Engineer: The target is ATP synthase subunit delta from Oscillospiraceae: MAELAEKIYGDALFQSALEENKLEQVKAELDALTAVFQAEPAFLAMMDSPAMDAGDKQKILKETFAGSVEEILYNFLRILSDKRRMGLFLSIADQFGALYRQHLGLLEVEAVTAVAMSENQKQKLRDKLSELTGKQILLQNSVDASILGGVILKYNNQEINGSVREKLSALRHQIRGVIA

The starting design is a 63-residue minibinder: MKLSEKEVEKLYKKYEEEIKKAKEKFGGDVKEYLEFLAKLLKNLSAEEIMIVAKVLKEIKKNQ

How does it sit?

Analyst: Its second helix lies against target Glu40, Ala42, Phe43, Met46 and Thr64, and its third follows the target helix from Glu29 to Glu40. In the loop between them, binder Asn43 and Leu44 make backbone hydrogen bonds to target Ser68. All structures and outcomes here are computed, and none is confirmed by experiment.

Engineer: Binder Leu41 touches target Thr64, and binder Ile49 touches target Ala32. What do Leu41Pro and Ile49Leu do together?

Analyst: The variant ranks far worse than the baseline, our best design so far, and has no reliable pose. Proline probably disrupts the second helix, though the two effects cannot be separated.

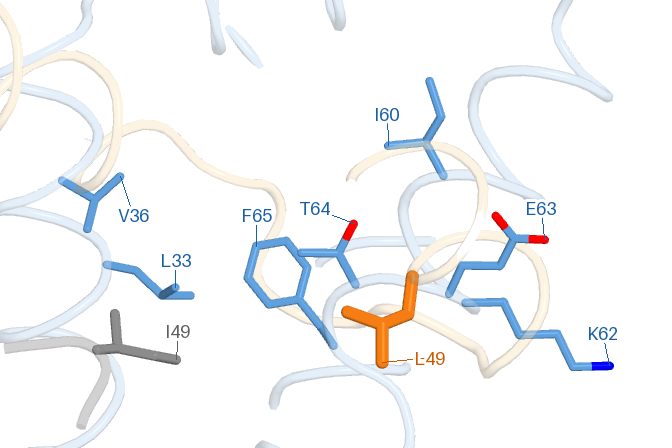
Ile49Leu overlaid on the baseline pose near target Leu33, Val36 and Phe65, with the old side chain gray, the new one orange and target residues blue. The close-ups each come from a single predicted structure, whose polar contacts are dashed; the text follows the consensus of the predictions, so the two can differ.

Engineer: What about Ala53Phe, where the alanine rests on target Ala35 and Val36?

Analyst: It is predicted to diminish binding sharply. No trustworthy pose emerges, perhaps because the helices approach too closely here to admit a ring.

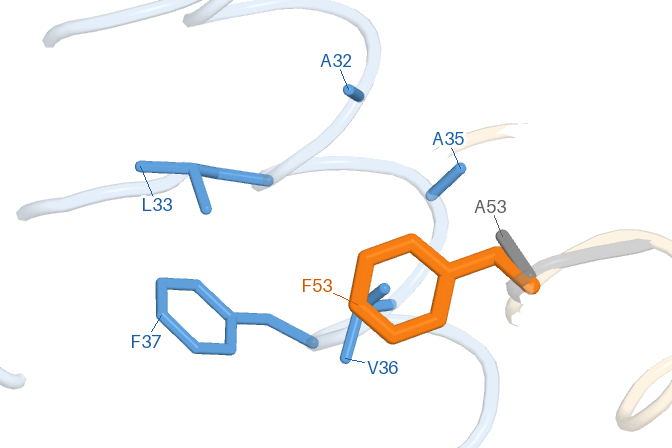
Ala53Phe overlaid on the baseline pose near target Ala32, Ala35 and Val36.

Engineer: And Leu41Ile, at the contact with target Thr64?

Analyst: Predicted binding is essentially unchanged, so the baseline stays. Isoleucine touches target Val36 and Thr64 and makes a backbone hydrogen bond to Ser68. A similarly sized hydrophobic side chain seems to serve equally well.

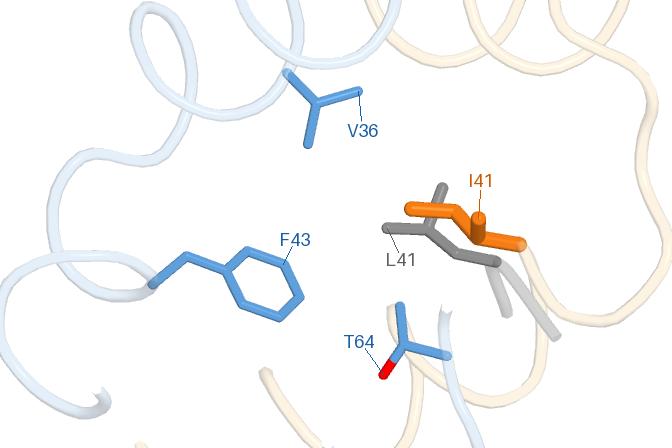
Leu41Ile with target Val36, Phe43 and Thr64.

Engineer: Binder Leu37 lies against target Glu40, and Leu44 bonds to target Ser68. How does Leu37Arg with Leu44Tyr fare?

Analyst: The calculation strongly disfavors it, and its placement is uncertain. Arginine could in principle pair with the glutamate, but losing the leucine's packing may cost more. The tyrosine could also be responsible.

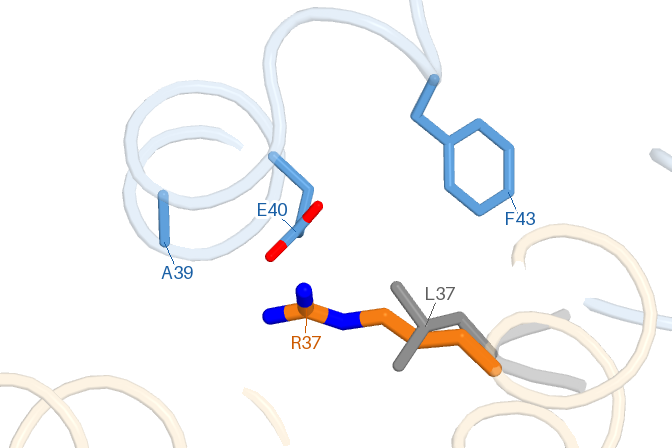
Leu37Arg overlaid on the baseline pose near target Ala39, Glu40 and Phe43.

Engineer: What does Ala53Tyr do at the contact with target Ala35 and Val36?

Analyst: It ranks worse, with no dependable pose. As with phenylalanine, crowding is the likely cause.

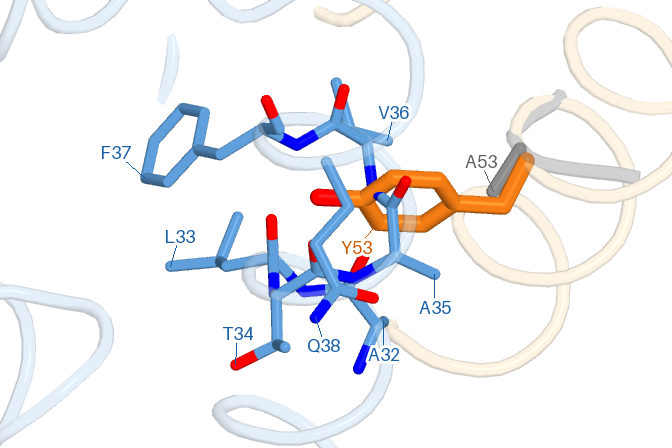
Ala53Tyr overlaid on the baseline pose near target Ala32, Ala35 and Val36.

Engineer: And Leu37Glu alone, replacing the leucine against target Glu40?

Analyst: Predicted binding is reduced, and the pose is unreliable. The edit removes hydrophobic surface and sets one negative charge near another, and either could hurt.

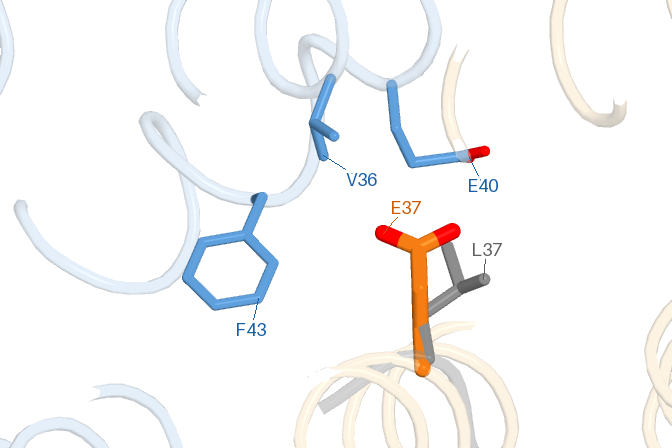
Leu37Glu with target Val36, Glu40 and Phe43.

Engineer: Binder Met50 covers target Asp31, Ala32 and Ala35, while Leu44 bonds to target Ser68. What about Leu44Met with Met50Lys?

Analyst: That pair is disfavored by the calculation and settles into no convincing pose. Lysine might reach the aspartate, but its charge probably suits the two alanines poorly. The loop edit may contribute too.

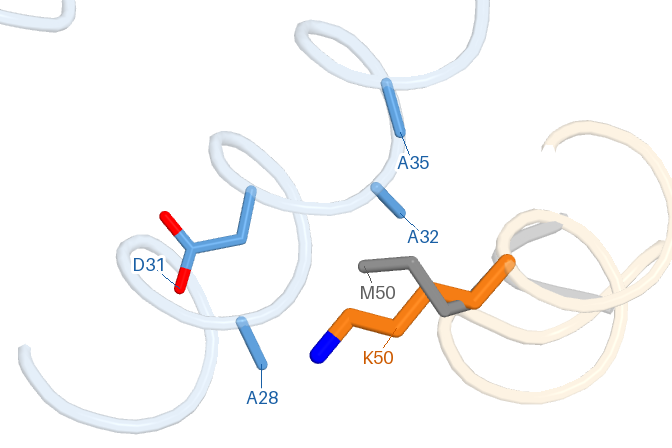
Met50Lys with target Asp31, Ala32 and Ala35.

Engineer: What happens to that same bond with target Ser68 under Leu44Pro?

Analyst: Predicted binding is greatly reduced, leaving no credible pose to inspect. Proline lacks an amide hydrogen and restricts the backbone, so it may break the bond or reshape the loop.

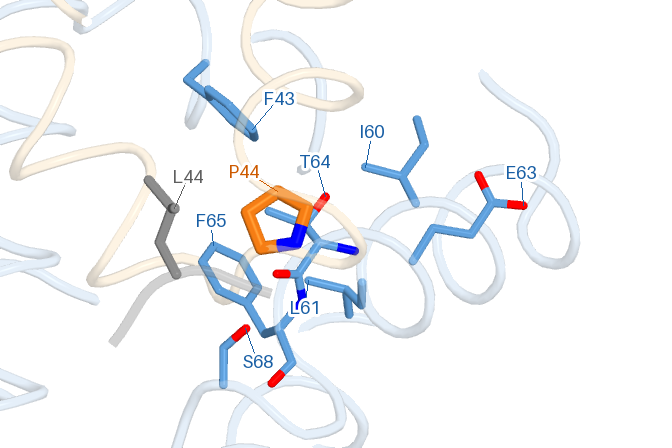
Leu44Pro overlaid on the baseline pose near target Thr64, Phe65 and Ser68.

Engineer: Binder Ala46 touches target Glu29, and Ala53 touches target Ala35 and Val36. How do Ala46Met and Ala53Leu do?

Analyst: Together they rank much worse, and the docking is uncertain. Both add bulk to the third helix's contact face. The earlier aromatic variants cast suspicion on position 53, without clearing the methionine.

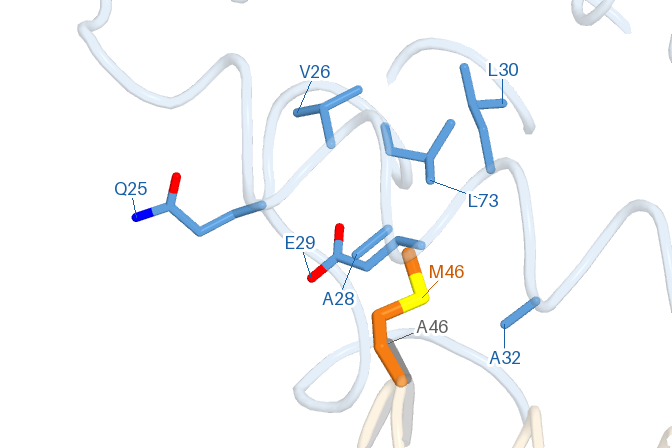
Ala46Met overlaid on the baseline pose near target Ala28, Glu29 and Ala32.

Engineer: And Leu44Met with Ala53Ile, again at target Ser68 and at Ala35 and Val36?

Analyst: They are predicted to diminish binding greatly, with no firm pose. Every larger residue at binder position 53 has come with a loss, which suggests a tight space, although this variant also alters the loop.

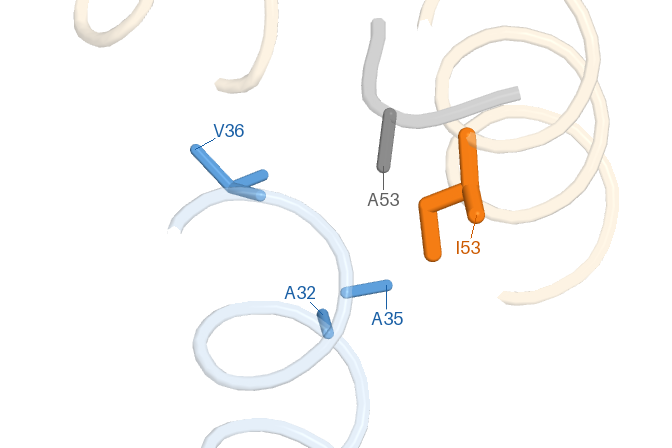
Ala53Ile with target Ala32, Ala35 and Val36.

Engineer: Binder Asn43 also bonds to target Ser68. What does Asn43Lys do?

Analyst: It ranks about level and is not carried forward. Lysine keeps the hydrogen bond, presumably because a backbone contact depends little on this side chain.

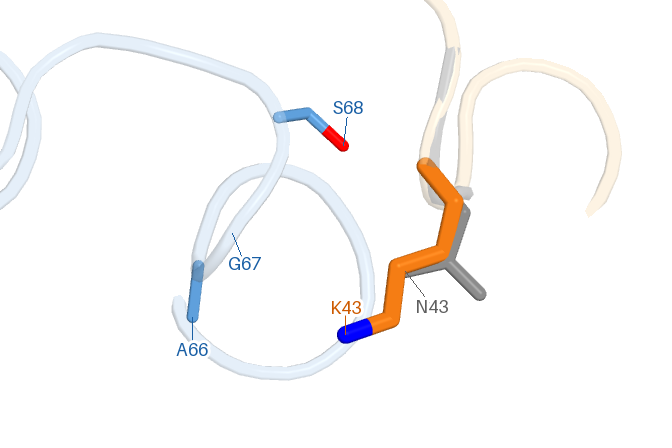
Asn43Lys with target Ala66, Gly67 and Ser68.

Engineer: Binder Leu34 meets target Ala42, Phe43 and Met46. What about Leu34Phe?

Analyst: It is predicted to boost binding and becomes the baseline. The ring lies against target Phe43 and Met46, leaving Ala42, and binder Leu37 now reaches target Phe43 too. A broad aromatic face probably fits this hydrophobic patch better.

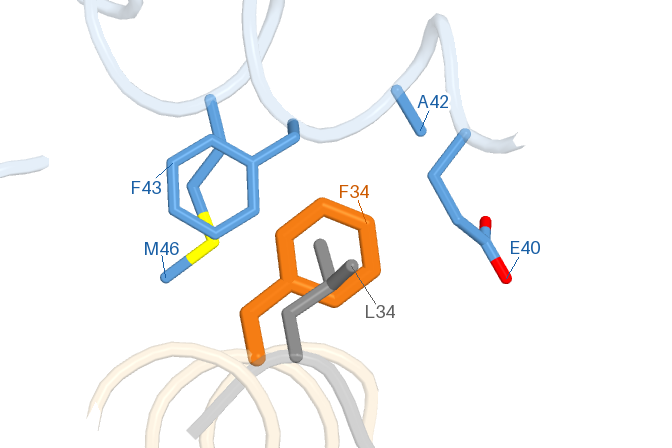
Leu34Phe with target Ala42, Phe43 and Met46.

Engineer: In this baseline, binder Ala46 touches target Ala28 and Glu29. And Ala46Val?

Analyst: Predicted binding is about the same, so alanine stays. Valine keeps both contacts, while binder Met50 loses target Asp31. There seems to be room for a little bulk, but no reward.

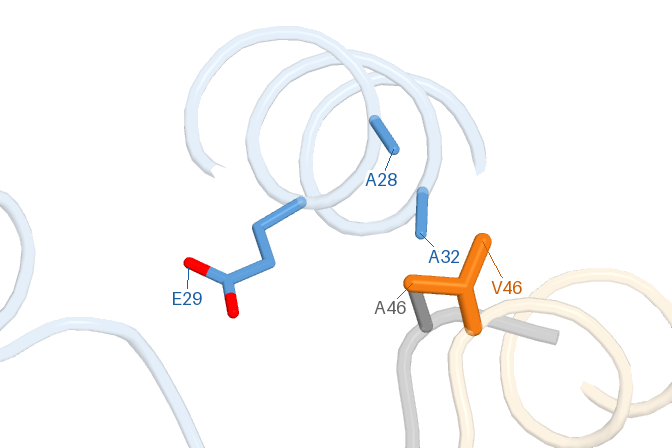
Ala46Val with target Ala28, Glu29 and Ala32.

Engineer: Binder Ala38 only grazes target Phe43, Ile60 and Thr64. How does Ala38Met fare?

Analyst: The calculation strongly favors it, and it joins Phe34 in the baseline. Methionine packs against all three and target Phe65, with a backbone hydrogen bond to Thr64. Its flexible chain likely fills a hydrophobic hollow that alanine leaves empty. The gain comes despite lost hydrogen bonds from binder Tyr33 to target Glu40 and from binder Asn43 to target Ser68.

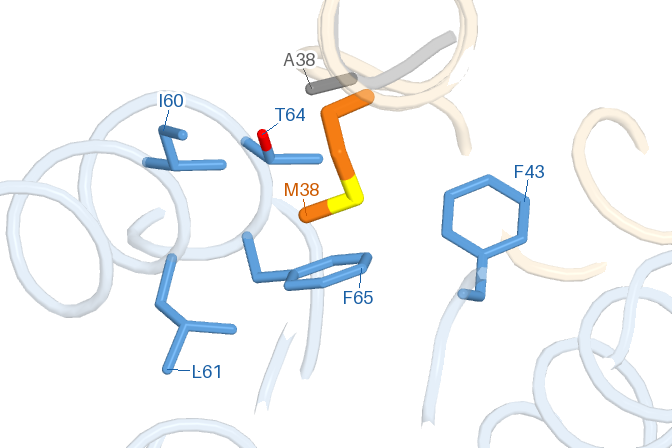
Ala38Met with target Phe43, Ile60, Thr64 and Phe65.

Engineer: Binder Ile49 now touches target Ala32 and Leu33, and binder Lys60 just brushes target Gln38, Ala39 and Pro41. What about Ile49Met with Lys60Arg?

Analyst: Predicted binding is improved, and both edits enter the baseline. Methionine keeps the same partners, while arginine hydrogen bonds to the backbone of target Ala39 and rests on Pro41. Binder Leu41 gains target Val36, and binder Met50 loses target Asp31. Arginine's longer reach could explain the gain, but neither edit is tested alone.

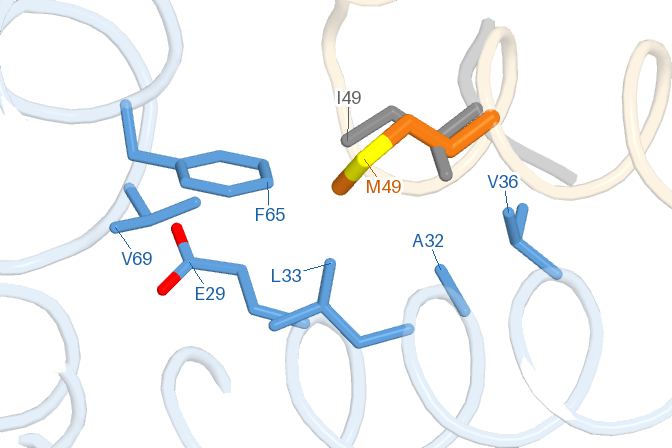
Ile49Met with target Ala32, Leu33 and Val36.

Engineer: Binder Leu41 now sits against target Val36 and Phe43. What does Leu41Thr do?

Analyst: It ranks far worse, with no reliable pose. Isoleucine, also branched near the backbone, is tolerated in the starting design, so threonine's smaller size and polar hydroxyl are the likelier problems.

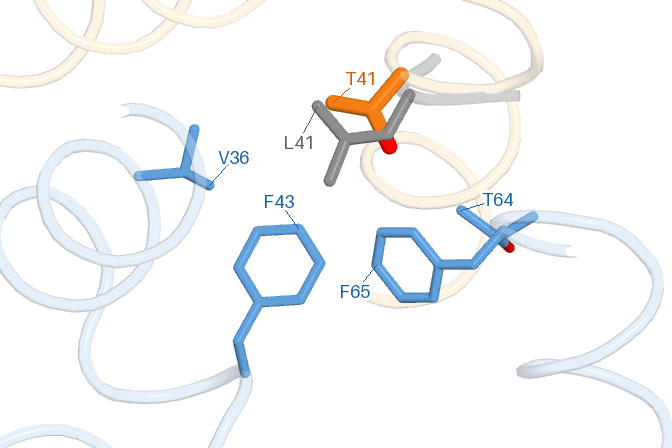
Leu41Thr with target Val36, Phe43 and Thr64.

Engineer: Which design comes out best overall?

Analyst: The one carrying Leu34Phe, Ala38Met, Ile49Met and Lys60Arg. It ranks far better than the start, and its interface is predicted with confidence: MKLSEKEVEKLYKKYEEEIKKAKEKFGGDVKEYFEFLMKLLKNLSAEEMMIVAKVLKEIRKNQ

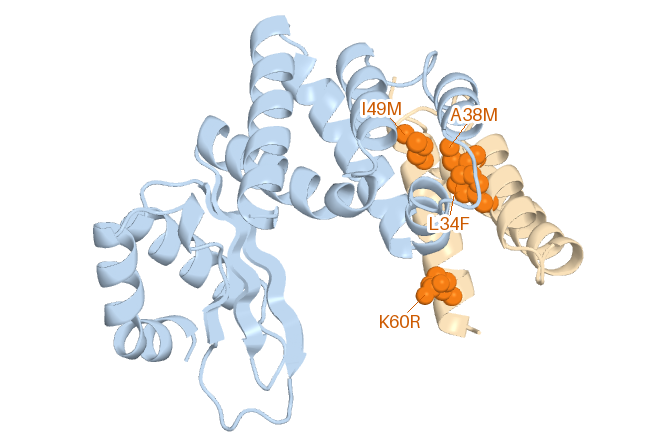
The final complex, with the target pale blue, the binder pale orange and side chains that differ from the start as orange spheres.

Engineer: So what does this target want from a binder?

Analyst: The predictions favor hydrophobic packing around target Phe43, which binder Phe34, Leu37, Met38 and Leu41 all touch. Position 34 suits an aromatic ring, which in the final design also reaches target Met46, Met47 and Met52. Position 38 suits a long nonpolar chain extending toward target Ile60 and Phe65. Leucine serves at 37, and leucine or isoleucine at 41.

Along the third helix, they favor alanine at 53 against target Ala35 and Val36, and accept alanine or valine at 46. Met49 and Met50 cover target Ala32, and Arg60 bonds to the backbone of target Ala39, though their individual contributions are unresolved.

The predictions argue against bulk at binder position 53, glutamate at 37, threonine at 41 and proline at 44. Positive charges at 37 and 50 and proline at 41 are also suspect, but appear only in paired edits.